Substitutions in a nanobody directed at a YlxP-like protein

The target is a bacterial YlxP-like protein, possibly a single domain of it. The site consists mostly of strands and adjoining loops, where acidic side chains lie among hydrophobic ones. The binder is a nanobody of 117 residues.

Target sequence: MILAQAIIHLELPEVHTLKGRRSVINSLKDRLKAFNISVLDISGSYAKEADIALAWLAHDARQSAQIRQSVERVLERHFGEYLWDLEFEEL

Starting nanobody: EVQLVESGGGLVQPGRSLTLSCAASGFTGTIYRAGWYRQAPGKQRELVAAIRGDRGSYADSVKGRFTISRDNAKNSIYLQMNSLRPEDTALYYCAAYIRIGSTRSYWGQGTQVTVSS

Co-folded model of the target and the binder:
Amino acid sequence: MILAQAIIHLELPEVHTLKGRRSVINSLKDRLKAFNISVLDISGSYAKEADIALAWLAHDARQSAQIRQSVERVLERHFGEYLWDLEFEEL
Amino acid sequence: EVQLVESGGGLVQPGRSLTLSCAASGFTGTIYRAGWYRQAPGKQRELVAAIRGDRGSYADSVKGRFTISRDNAKNSIYLQMNSLRPEDTALYYCAAYIRIGSTRSYWGQGTQVTVSS
């Protein structure tokens, strides 16, 4: 059994309000619904940055890597207009 | 203090090439994610290229003409711009995620690229 944690970092230079940031975060959450992943918005007060915590359980390292790759594909395909980073840790 | 410094901008004729450089300093470690943004007058800032590891990704408007790369030994990110067009005229910014304790994004001051006859 693998417990994995990650943080998605998004740079949103053209977002000027927390409402605008919320819209982007909701789009990200919606696209991650297809995976068995816990998703929590942990963003601070600066509207131009978003931070989203992820956690998931997997049977083994192969399944955990497939989940990570699926998250990376969502970011690449649908959030490529933003500079993003995925900070990853397995426990 | 973390610094990103762009260079290589200038005035060029359409169809010519430029190479932009972004030198990063003031931290211990490597850059995991970096990109080049541009902003033309009256327009929103646009991410034109991003790199993670050795893999680059590009906006449709520059795909096939621009190439992003990095040199880990120099902590530098490059943007090779070929077949330049007047619509590529913009202020070009380097941005990167750098981990010093927490992960933060950092920006350069920008370098002007002007494509004109």

All structures and effects on binding here are computed, and none has been tested by experiment. Numbering runs sequentially along each chain and follows no antibody scheme.

At the start, the binder's CDR3 lies against target His9, Glu11 and the stretch from Leu83 to Glu87. Binder Arg33 and Arg52 meet target Trp84, while the framework reaches the target loops around Pro13 and Tyr82. Each variant is built on and compared with the baseline, the best design up to that point.

Introducing R33K/R55F is predicted to lower binding. In CDR1, Lys33 still rests against target Leu83, Trp84 and Asp85 but lacks arginine's hydrogen bond to the Trp84 backbone. In CDR2, Phe55 gives up a glancing contact with target Glu76. The missing bond is a plausible cause, though the two substitutions cannot be separated.

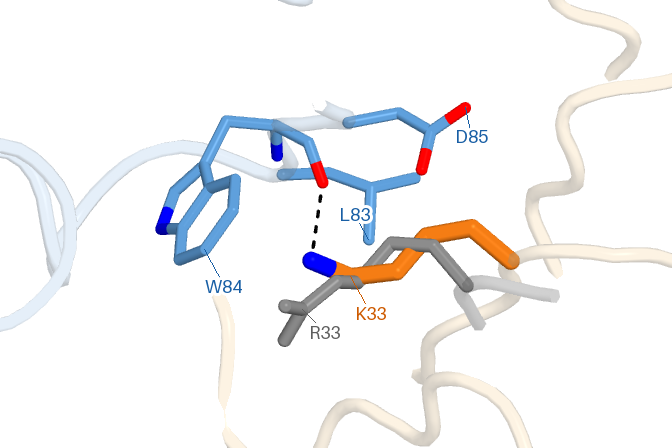
R33K beside target Leu83, Trp84 and Asp85, with the old side chain gray, the new one orange and target residues blue. Each close-up shows one of several predicted models, with close polar atoms joined by dashes; a bond that most other predictions lack is treated as absent in the text.

The predicted outcome of R33W is a large loss of binding. The variant cannot be placed reliably on the target, so its contacts are unknown. The bulky indole may fit poorly where arginine bonds to the backbone of target Trp84.

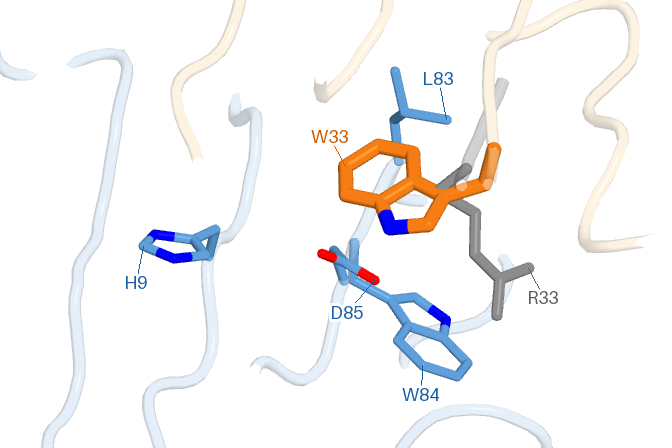
R33W with target His9, Leu83, Trp84 and Asp85.

The Y32R variant is modeled as a much stronger binder than the baseline. Tyr32 in CDR1 only grazes target Asp85. Arginine forms a salt bridge with it, lies against target Glu87 and hydrogen bonds to the backbone of target Leu86, although binder Arg33 loses contact with Asp85. A long, positive side chain seems well suited to this acidic strand, since it can engage both carboxylate and main chain. Y32R becomes the baseline.

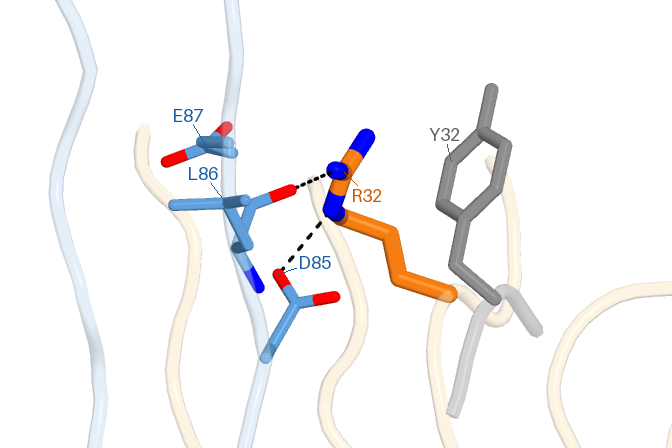
Y32R with target Asp85, Leu86 and Glu87.

The A50W change is expected to hurt binding. Ala50 in CDR2 just reaches target Leu83, and tryptophan, for all its size, only skims target Gly80 and Leu83. The contacts offer no clear reason for the loss.

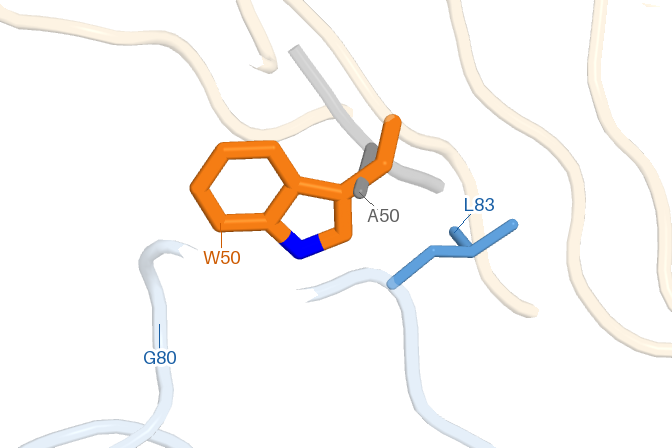
A50W with target Gly80 and Leu83.

In the modeled complex, Y97D/S105G sharply reduces affinity, and no dependable binding geometry emerges. In CDR3, the baseline's Tyr97 contacts target His9, Leu83, Trp84 and Asp85 and bonds to the backbone of Leu10 and Glu11, while its Ser105 bonds to target Glu11 and Glu49. Removing both side chains and adding negative charge near an acidic surface could each contribute.

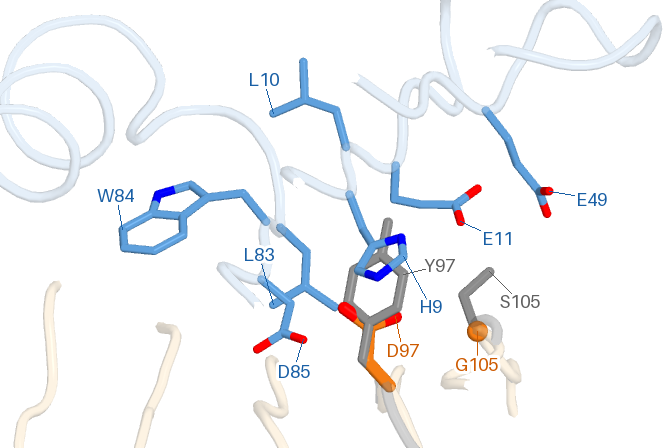
Y97D/S105G laid onto the earlier pose, with target residues including His9, Glu11, Glu49 and Asp85.

The model suggests that R32Q/Y97T greatly hinders recognition, and the binder's placement is again uncertain. Glutamine lacks the charge for a salt bridge with target Asp85, and threonine is probably too short to cover the tyrosine's surface. Either or both may be responsible.

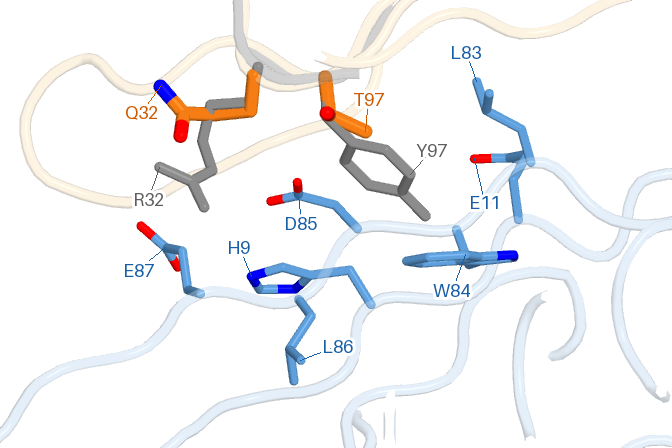
R32Q/Y97T laid onto the earlier pose, with target His9, Glu11 and Leu83 through Glu87.

Introducing G35M is predicted to lower binding severely. In CDR1, methionine turns glycine's marginal contact with target Leu83 into full packing. However, binder Arg33, Tyr37 and Gln44 lose their packing against target Leu83, Pro13 and Glu14, respectively. The added bulk probably displaces its neighbors.

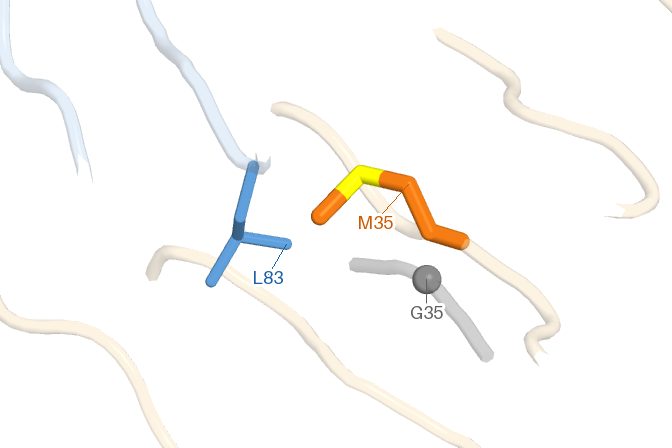
G35M with target Leu83.

The computed outcome of A34P/R55S is a loss of binding. Faint contacts from binder Ala34 to target Leu83 and from binder Arg55 to target Glu76 disappear. Despite some new contacts elsewhere, binder Arg33 loses its bond to the target Trp84 backbone. Proline may distort CDR1, but its effect is not isolated.

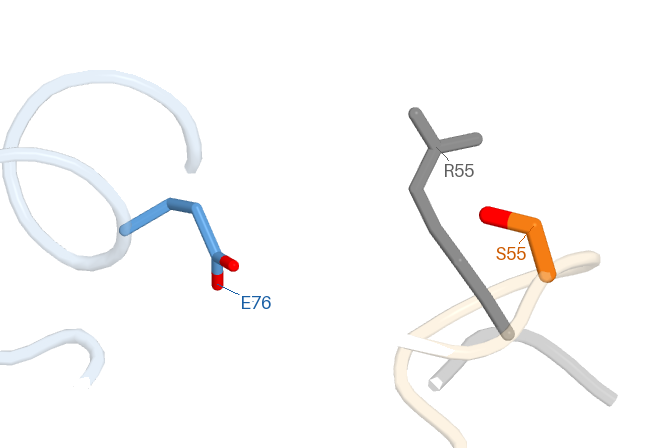
The R55S substitution with target Glu76.

The A50I variant is predicted to be a much weaker binder than the baseline. Isoleucine presses against target Leu83 more fully than alanine, but framework Arg45 loses its packing with target Glu14. Together with A50W, this suggests that position 50 has little room for a large side chain.

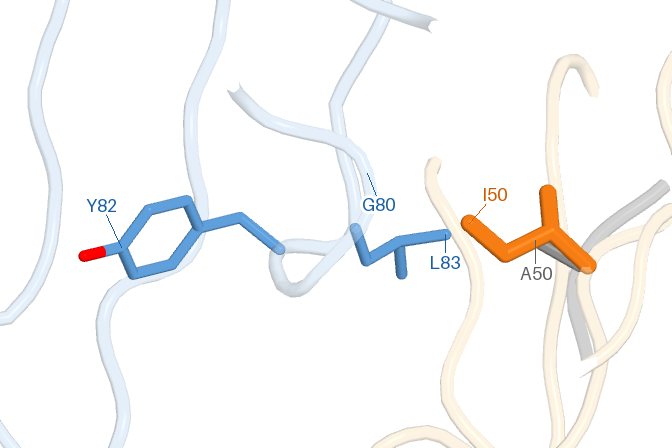
A50I with target Gly80, Tyr82 and Leu83.

The R33F change badly hurts modeled binding. The ring lies against target Trp84 and Asp85, giving up arginine's contact with Leu83 and its hydrogen bond to the Trp84 backbone. Phenylalanine has no side-chain donor, and packing apparently does not compensate.

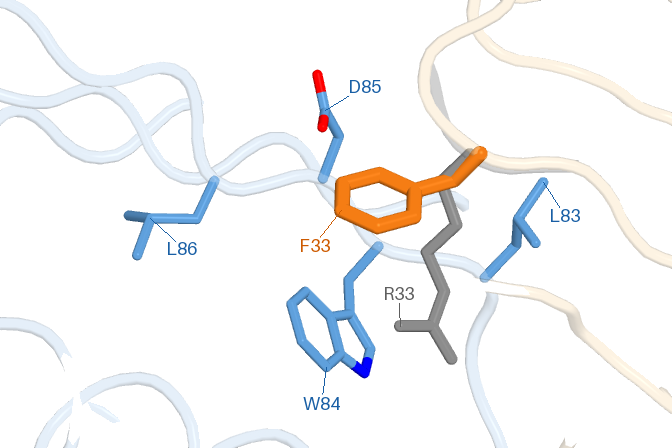
R33F with target Leu83 through Leu86.

In the modeled complex, Y97R reduces affinity. Arginine forms salt bridges with target Glu11 and Asp85 and a hydrogen bond to His9. It loses tyrosine's backbone bonds and its contacts with target Leu83 and Trp84. Even on this acidic surface, a ring here seems worth more than complementary charge.

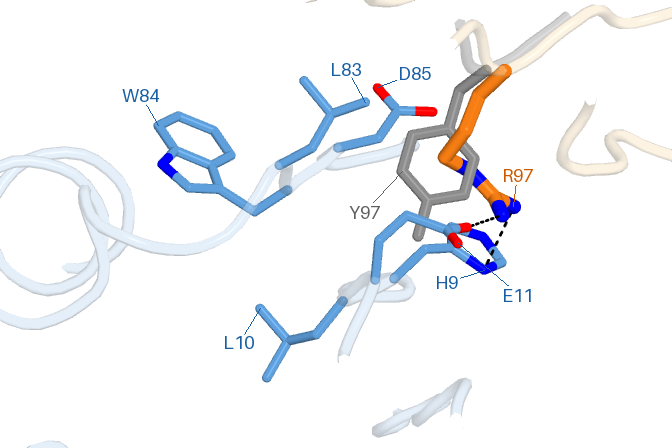
Y97R with target His9 through Glu11 and Leu83 through Asp85.

The model suggests that R33Y hinders recognition. Like phenylalanine, tyrosine contacts target Trp84 and Asp85 without bonding to the Trp84 backbone, which again points to the value of that bond. The contacts do not explain why this penalty is milder.

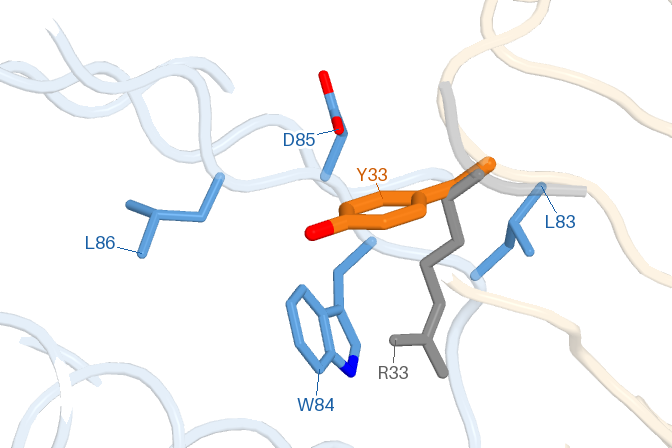
R33Y with target Leu83 through Leu86.

Introducing R33S/S105L is predicted to raise binding. Ser33 keeps the bond to the target Trp84 backbone and adds side-chain and backbone hydrogen bonds to target Asp85. Binder Arg52 now also bonds to the Trp84 backbone, releasing its salt bridge with target Glu72. Leu105 trades serine's bonds to target Glu11 and Glu49 for simple contact with Glu11. This comparison cannot apportion the gain, and both substitutions join Y32R in the baseline.

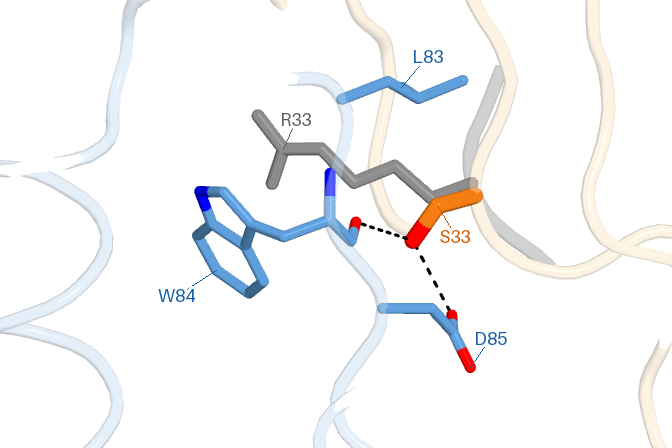
The R33S substitution with target Leu83, Trp84 and Asp85.

The predicted outcome of Y97D is a large loss of binding. Tyrosine's broad contact gives way to a carboxylate close to target Glu11 and Asp85, and binder Ser33 loses its bonds to Asp85. Charge repulsion probably compounds the loss of the ring.

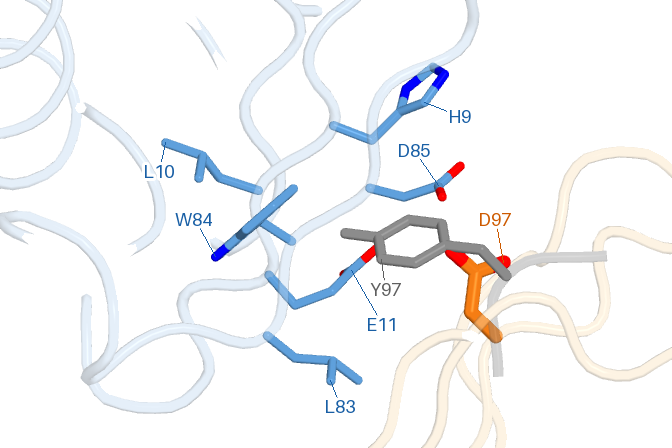
Y97D with target His9 through Glu11 and Leu83 through Asp85.

The L105S variant is modeled as a stronger binder than the baseline. The restored serine again bonds to target Glu11 and Glu49, and binder Arg45 and Trp107 regain their packing with target Glu14 and Pro13. A hydroxyl appears to suit the two carboxylates better than leucine does, which implies that R33S drives the earlier gain. The baseline is now Y32R/R33S.

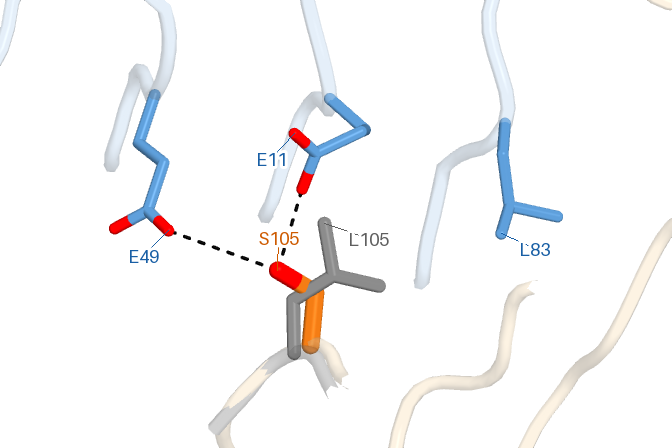
L105S with target Glu11, Glu49 and Leu83.

The R52Y change is roughly neutral for predicted binding. In CDR2, tyrosine preserves arginine's packing and backbone bond with target Trp84, while adding contact with target Leu83 and bonds to Tyr82 and Trp84. These extras bring no evident benefit, and the baseline keeps Arg52.

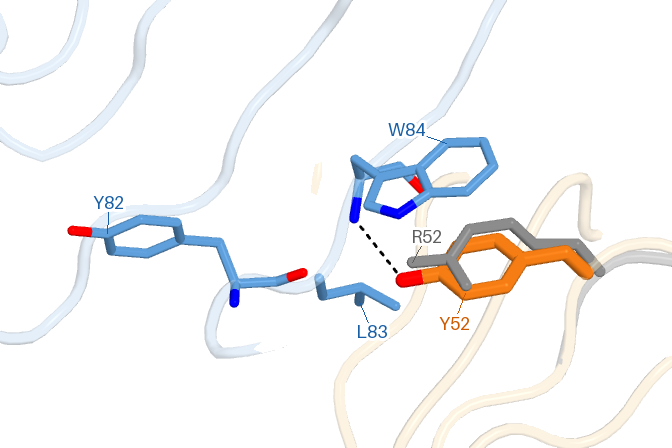
R52Y with target Tyr82, Leu83 and Trp84.

On this baseline, Y97R sharply reduces computed affinity. Arginine engages target His9 and Asp85 but abandons Leu10, Glu11, Leu83 and Trp84. Binder Arg32 also loses its salt bridge with Asp85. Competition between the arginines for one carboxylate may explain why the penalty is larger than before.

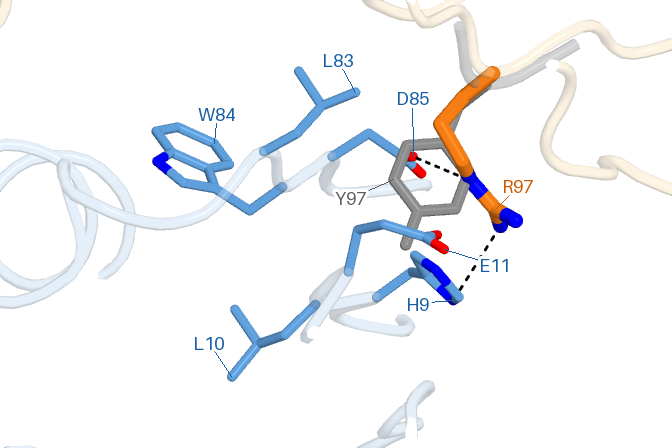
Y97R in the Ser33 background, with target His9 through Glu11 and Leu83 through Asp85.

The model suggests that A95Y/T103K greatly hinders recognition. In CDR3, Tyr95 gains contacts with target Glu11 and Leu83, where alanine only brushes Leu83. Lys103 finds no stable partner, losing threonine's contact with target His9 and bond to Glu87. Binder Ser33 and Tyr97 also lose bonds to the target backbone. Crowding at 95 and the loss of Thr103 are both possible causes.

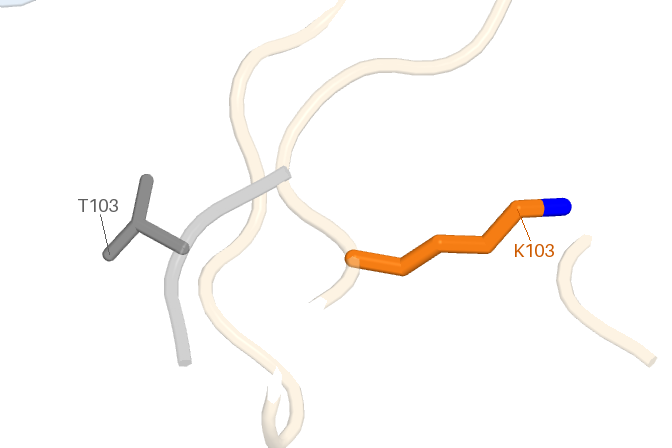
The T103K substitution, with the old binder laid onto the new pose and no target residue near enough to draw.

Introducing R55E/Y97F is predicted to leave binding about the same. Phe97 retains all of tyrosine's packing without its bonds to the backbone of target Leu10 and Glu11, and Glu55 sits near the like charge of target Glu76. Unless the two effects cancel, the ring matters more than its hydroxyl. The baseline is unchanged.

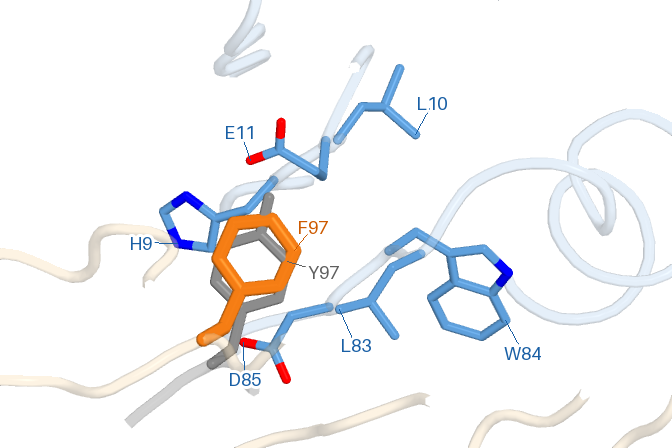
The Y97F substitution with target His9 through Glu11 and Leu83 through Asp85.

The best design overall is Y32R/R33S. It is predicted to bind far better than the start, and its interface is modeled with confidence.

Final nanobody: EVQLVESGGGLVQPGRSLTLSCAASGFTGTIRSAGWYRQAPGKQRELVAAIRGDRGSYADSVKGRFTISRDNAKNSIYLQMNSLRPEDTALYYCAAYIRIGSTRSYWGQGTQVTVSS

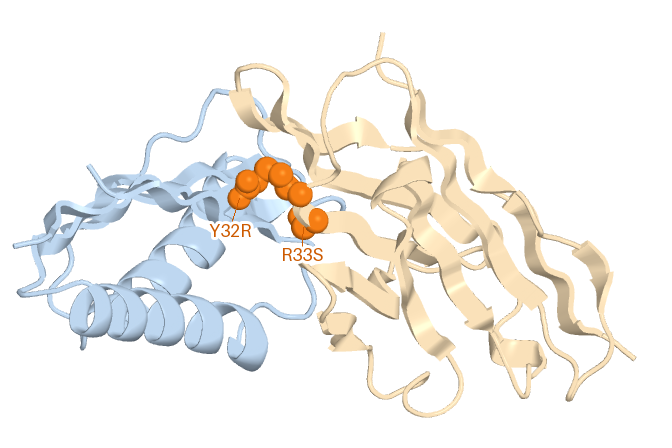
The final complex, with the target pale blue, the binder pale orange and the Y32R/R33S side chains as orange spheres.

The predictions favor a binder that engages both the backbone and the acidic side chains of the target strand from Trp84 to Glu87. That calls for arginine at binder position 32 and a hydrogen-bonding residue at 33 that reaches the Trp84 backbone, with serine the best tried. Position 52 accepts arginine or tyrosine. Position 97 favors an aromatic ring spanning the target's His9 and Trp84 strands, and position 105 a small hydroxyl for target Glu11 and Glu49. Binder Arg99 and Thr103 hold target Glu87, while framework Tyr37, Gln44, Arg45, Leu47 and Trp107 cover the loops, though none of these is varied alone.

The predictions disfavor aromatic rings at binder position 33, either charge at 97, and bulk at 35 or 50, where closer packing against target Leu83 comes with lost contacts elsewhere.